Q: A tryptophan, set in a helix, stands out in the site this nanobody faces on a DUF4287 domain-containing protein.

The target sequence is: MPTRADPRRARPTDGKDATDMTAPVKGPASYFPSIEKKYGRPVAEWKDMIRASPLTKHMELVSWLKSEHGLGHGHANALVAHTLAEQ

The starting nanobody is: EVQLLESGGGLVQPGGSLRLSCAASGFTFSTYAMSWVRQAPGKGPEWVSGITSHGRFTYYADSVKGRFTISRDNSKNTLYLQMNSLRAEDTAVYYCAKVDKRYGGGPFDYRGQGTLVTVSS

How do they meet?

A: Every structure and change in binding described here is computed, and none is measured. Numbering runs sequentially along each chain, without an antibody scheme. The binder's CDR2 loop lies against the target helix bearing E45, D48, M49 and A52, while CDR3 reaches the end of that helix and the region around target L84.

Q: What does A33D do in the binder's CDR1?

A: A33 rests against target R51 and A52. With aspartate, the candidate ranks far worse than the start, and no reliable pose emerges. The spot probably lacks room for a larger group that needs water around its charge, even with an arginine nearby.

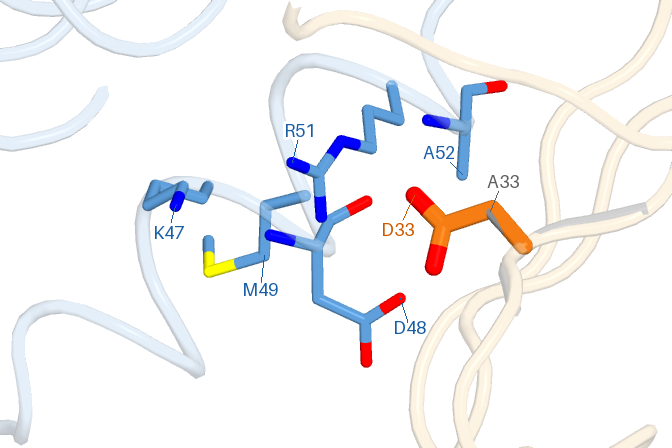
A33D is overlaid on the earlier pose near target D48, R51 and A52, with the old side chain gray, the new one orange and target residues blue. Only one of the repeated predictions is pictured each time, with dashes for its possible hydrogen bonds; the text counts only contacts that most of the models share.

Q: What about I51P, S53T and R56N together in CDR2?

A: Binder I51 grazes target A52, binder S53 hydrogen-bonds to target D48, and binder R56 forms a salt bridge with target E45. The modelled interaction gets weaker, and the pose is uncertain. Proline may distort the backbone and asparagine cannot keep the salt bridge, but the three effects are inseparable.

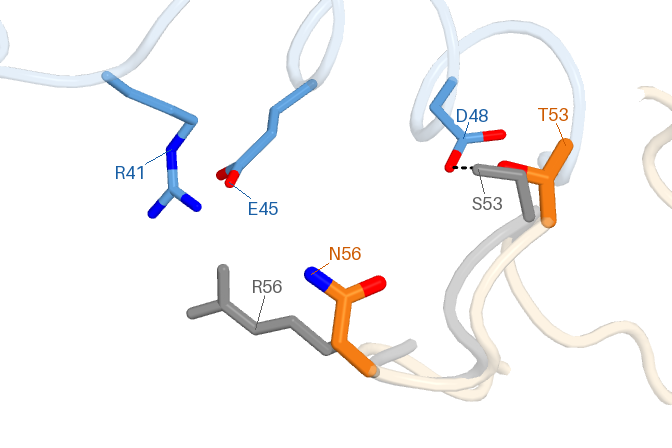
S53T and R56N are shown with target R41, E45 and D48.

Q: And T52Y, in the same loop?

A: Binder T52 nestles against target D48 and M49. Tyrosine is far inferior by the score, so the start remains the best design so far. No dependable pose is found, plausibly because the ring cannot fit so close to the helix.

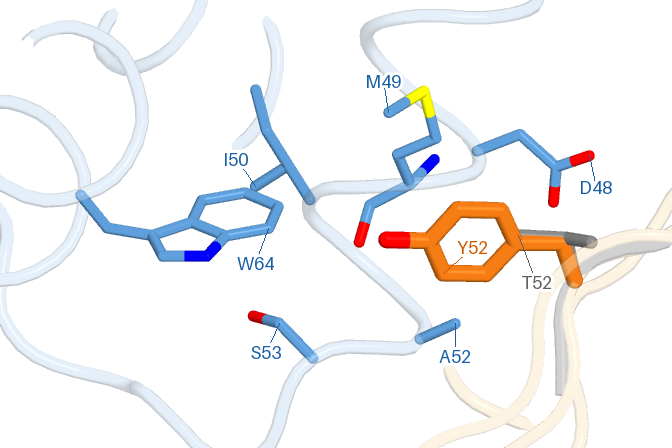
T52Y is laid onto the earlier pose beside target D48, M49 and A52.

Q: How does G106D in CDR3 fare?

A: Binder G106 has no lasting contact with the target. This candidate ranks better and becomes the best design so far. The aspartate makes no stable contact either, and binder R102 stops packing against target E86, so the contacts do not explain the gain.

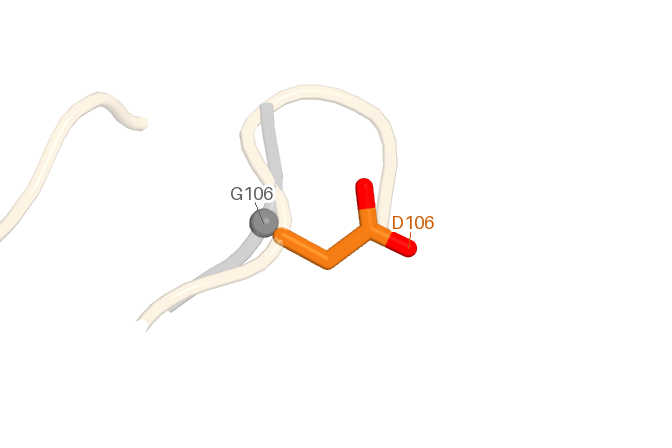
G106D is shown with no target residue near enough to draw.

Q: With D106 carried forward, what happens with K101T?

A: In that design, CDR3's K101 hydrogen-bonds to the backbone of target I50, S53 and L55, bonds also to target S53's side chain and Q87, and leans on target R51. The modelled interaction becomes much weaker. Threonine bonds to target R51 and touches Q87, but the lysine's network disappears, and binder Y103 loses its bond to target H58 and its packing on L84. Lysine's long, positive side chain seems suited to reaching the backbone carbonyls at the helix end.

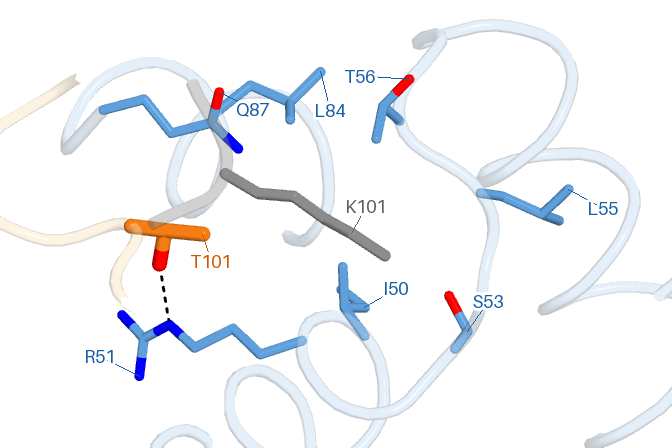
K101T appears among target I50, R51, S53, L55 and Q87.

Q: What comes of S53E in the binder?

A: This serine holds target D48 through both backbone and side-chain hydrogen bonds. Glutamate ranks far worse and leaves the binder without a clear placement. Extra length and a negative charge beside an aspartate are both likely liabilities.

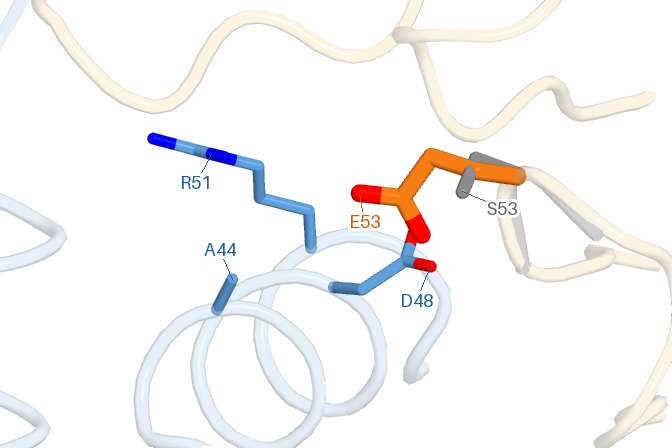
S53E is superimposed on the earlier pose near target A44, D48 and R51.

Q: What about G50Y, where CDR2 begins?

A: Binder G50 only brushes target A52. By the score, this candidate is greatly inferior. Its pose is unresolved, but a ring replacing a hydrogen could well crowd the target helix or the binder's own neighboring residues.

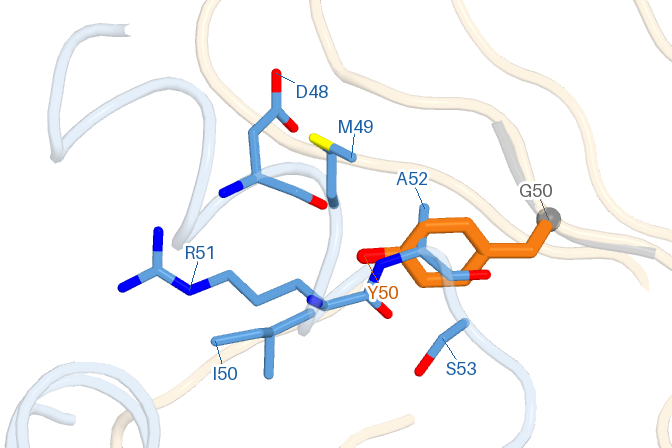
G50Y is placed on the earlier pose, facing target R51, A52 and S53.

Q: Suppose Y59W, D100S and F108Y come together?

A: Y59 in CDR2 lies against target A52, S53 and W64. In CDR3, D100 touches target Q87, while F108 has no regular partner. The modelled interaction gets stronger, and all three substitutions enter the best design so far. W59 keeps the tyrosine's contacts and adds target M49 and P54. S100 has no persistent contact, Y108 skims target S53, P54 and T56, binder Y103 gains packing on target H58, and binder R102 loses it on target Q87. The broader ring may cover the largely nonpolar patch better, though no single substitution can take the credit.

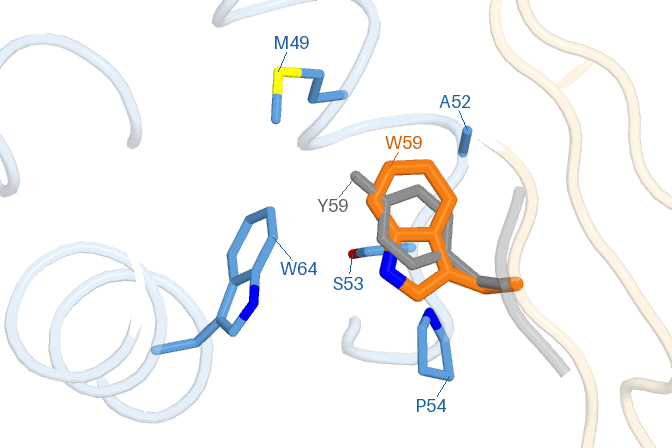
Y59W is shown against target M49, A52, S53, P54 and W64.

Q: On that background, what does I51W do?

A: Binder I51 still has only glancing contact with target A52. The candidate ranks far worse, with no trustworthy pose. This position usually points into the nanobody's own fold, so tryptophan may disturb the support under CDR2.

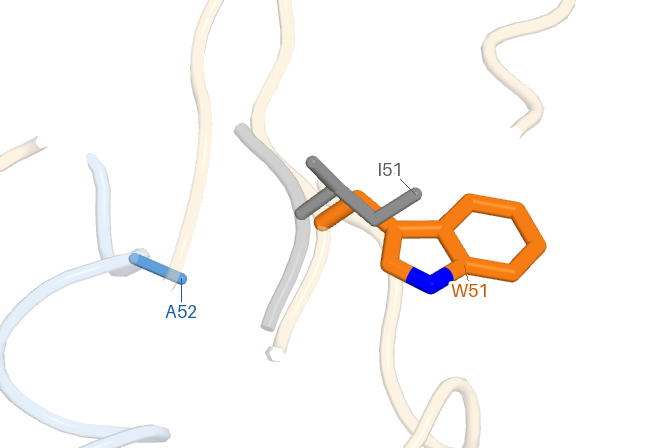
I51W is shown near target A52.

Q: How about S53N, Y103H and Y108N in the binder?

A: The serine bonds to target D48, and Y108 lightly touches the loop around target P54. Y103 hydrogen-bonds to target H58, pairs backbone to backbone with L84, and rests on both and on A85. Together the substitutions make the modelled interaction much weaker. No convincing pose results; disturbing both loops at once may be responsible.

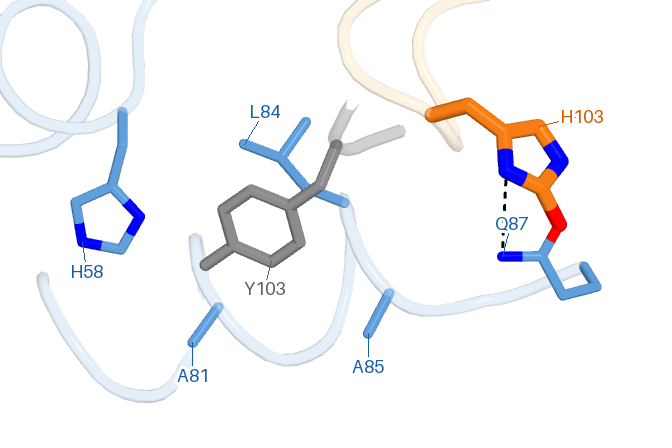
Y103H appears with target H58, A81, L84 and A85.

Q: And Y32N in CDR1?

A: Binder Y32 makes no consistent contact with the target. Asparagine is superior by the score, so it joins the best design so far. It has no steady partner either, which leaves the improvement unexplained by contacts.

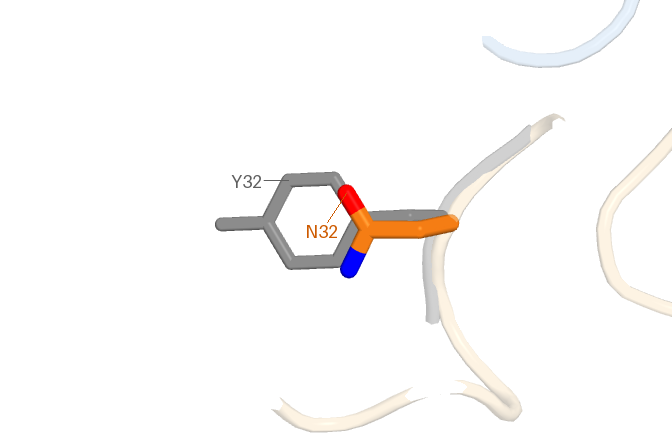
Y32N is pictured without target residues, as none lies close enough.

Q: Next door, what does A33Q do?

A: Binder A33 still sits against target R51 and A52. Glutamine ranks far worse and yields no credible pose. Since neutral glutamine and charged aspartate both fare badly, size or buried polarity is a likelier cause than charge alone.

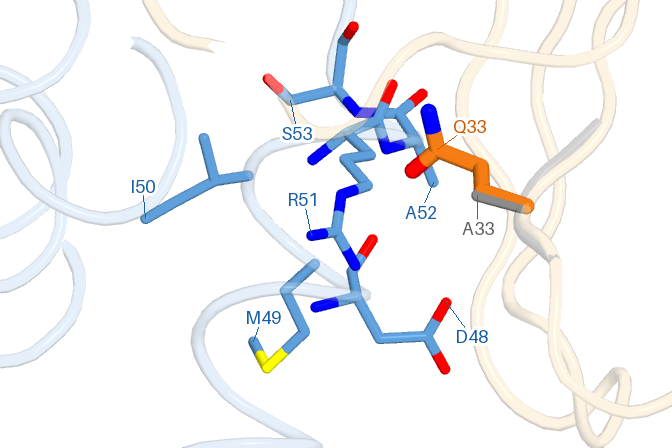
A33Q is overlaid on the earlier pose by target D48, R51 and A52.

Q: What of T52V, R102W and Y103H combined?

A: Binder T52 contacts target D48 and M49, binder R102 just reaches target L84 and E86, and binder Y103 engages target H58, L84 and A85. The combination is far inferior by the score, and its placement is uncertain. Valine removes a hydroxyl, tryptophan adds bulk and histidine shortens the ring's reach; any of these might matter.

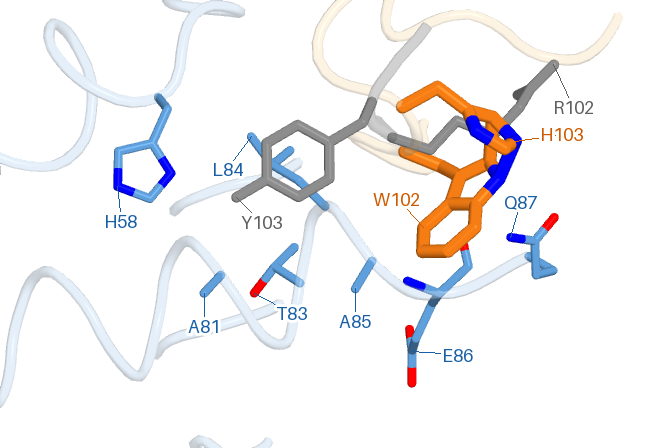
Y103H and R102W are laid onto the earlier pose near target H58, L84, A85 and E86.

Q: What happens with W59T?

A: Binder W59 spans target M49, A52, S53, P54 and W64. With threonine the modelled interaction is much weaker. The new residue hydrogen-bonds to the backbone of target A52, while binder F57 picks up target W64 and binder K101 picks up target I50 and L84. These additions apparently cannot replace a broad aromatic surface.

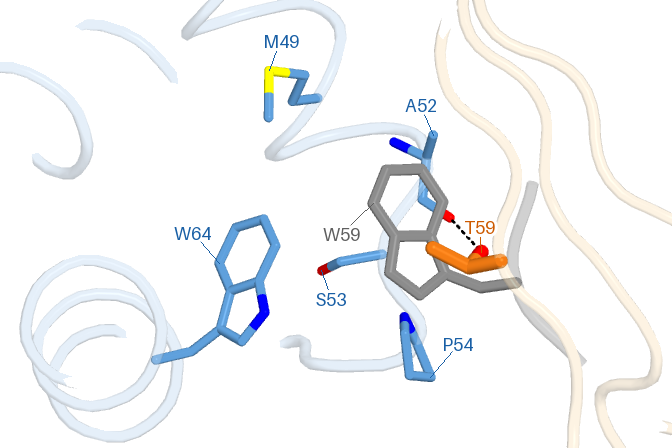
W59T is shown with target M49, A52, P54 and W64.

Q: How does R102L compare?

A: Binder R102 has only marginal contact with target L84 and E86. Leucine ranks worse. It settles against target E86 and Q87, while binder K101 gains contact with target T56 but loses its bond to target S53's side chain. Arginine's charge may suit the acidic neighbor better, or the change at K101 may be the cost.

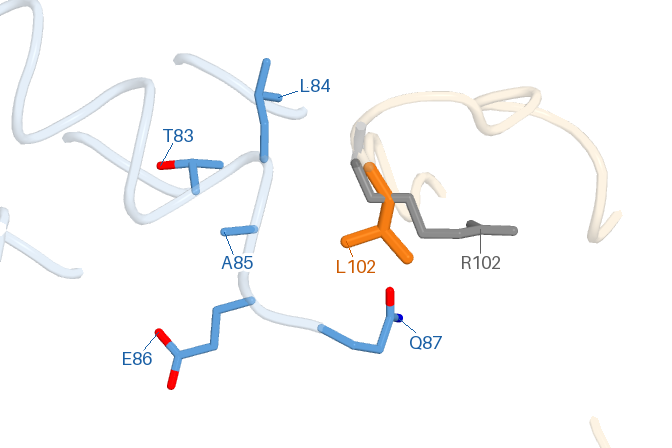
R102L appears beside target L84, E86 and Q87.

Q: What does the binder substitution S53H give?

A: Serine's partner remains target D48. By the score, histidine is far inferior. It keeps both kinds of hydrogen bond and even packs against D48, so the contacts alone do not account for the drop. Fitting the ring may strain the loop.

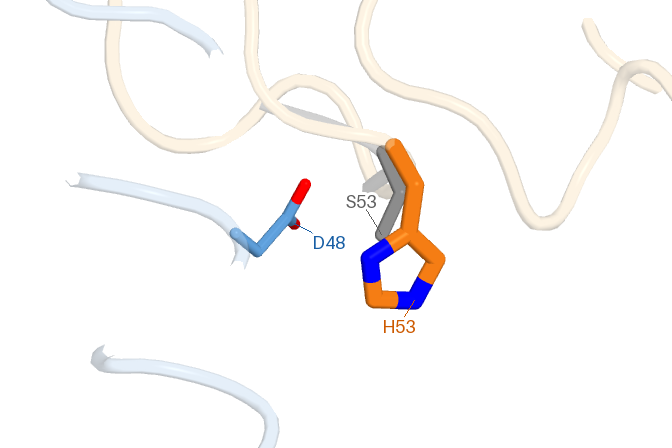
S53H is shown with target D48.

Q: And S53N by itself?

A: Starting from the same serine bonds to target D48, the modelled interaction gets much weaker. Asparagine touches D48 but forms neither bond. Every replacement tried here is larger than serine, which suggests a tight space suited to a small hydrogen-bonding group.

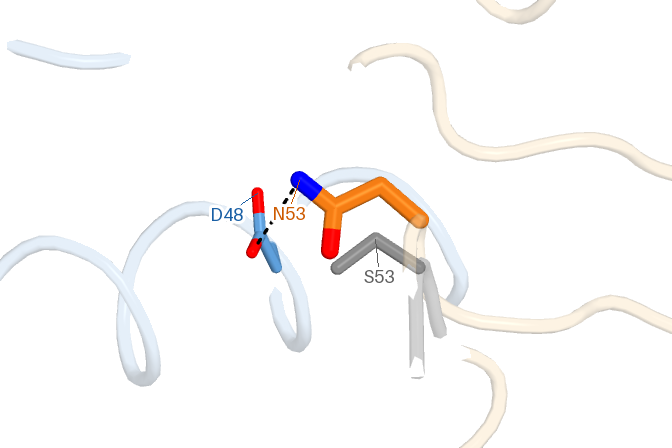
S53N is shown next to target D48.

Q: What about T52I, F57W and R102Y together?

A: Binder T52 lies on target D48 and M49, binder F57 on target E45 and M49, and binder R102 grazes target L84 and E86. This candidate ranks far worse. I52 keeps threonine's partners, W57 hydrogen-bonds to target E45 but leaves M49, and Y102 makes only faint contact. Binder W59 also loses target S53. Added bulk may unsettle CDR2, though the cause is not isolated.

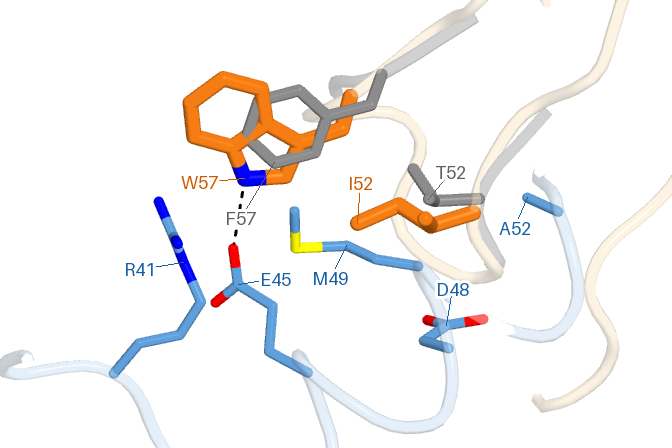
T52I and F57W appear with target E45, D48, M49 and A52.

Q: Which design is best overall?

A: The one carrying Y32N, Y59W, D100S, G106D and F108Y, which ranks far better than the start and has a confidently predicted interface.

Its sequence is: EVQLLESGGGLVQPGGSLRLSCAASGFTFSTNAMSWVRQAPGKGPEWVSGITSHGRFTWYADSVKGRFTISRDNSKNTLYLQMNSLRAEDTAVYYCAKVSKRYGGDPYDYRGQGTLVTVSS

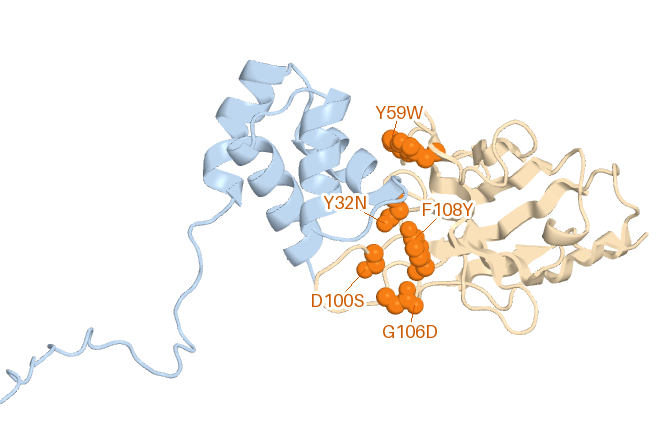
The whole final complex shows the target in pale blue and the binder in pale orange, with side chains that differ from the start as orange spheres.

Q: What does this target want from a binder?

A: The predictions favor a broad aromatic residue at binder position 59, over target M49, P54 and W64, and lysine at 101, bonding to the target backbone around I50 to L55. Close to the helix they favor small binder side chains: alanine at 33, glycine at 50, threonine at 52 and serine at 53, the last bonded to target D48.

Binder Y103 against target H58 and L84, and binder R56 and F57 near target E45, also carry the modelled interface, though they are varied only in combinations. Binder N32 and D106 are favored without steady target contact, and the binder's I51 and R102 are preferred to the alternatives tried.

The predictions argue against adding bulk at binder positions 33 and 50 to 53, placing acidic groups near target D48, or trimming binder W59 or K101 to threonine. Extra contacts alone do not ensure stronger predicted binding.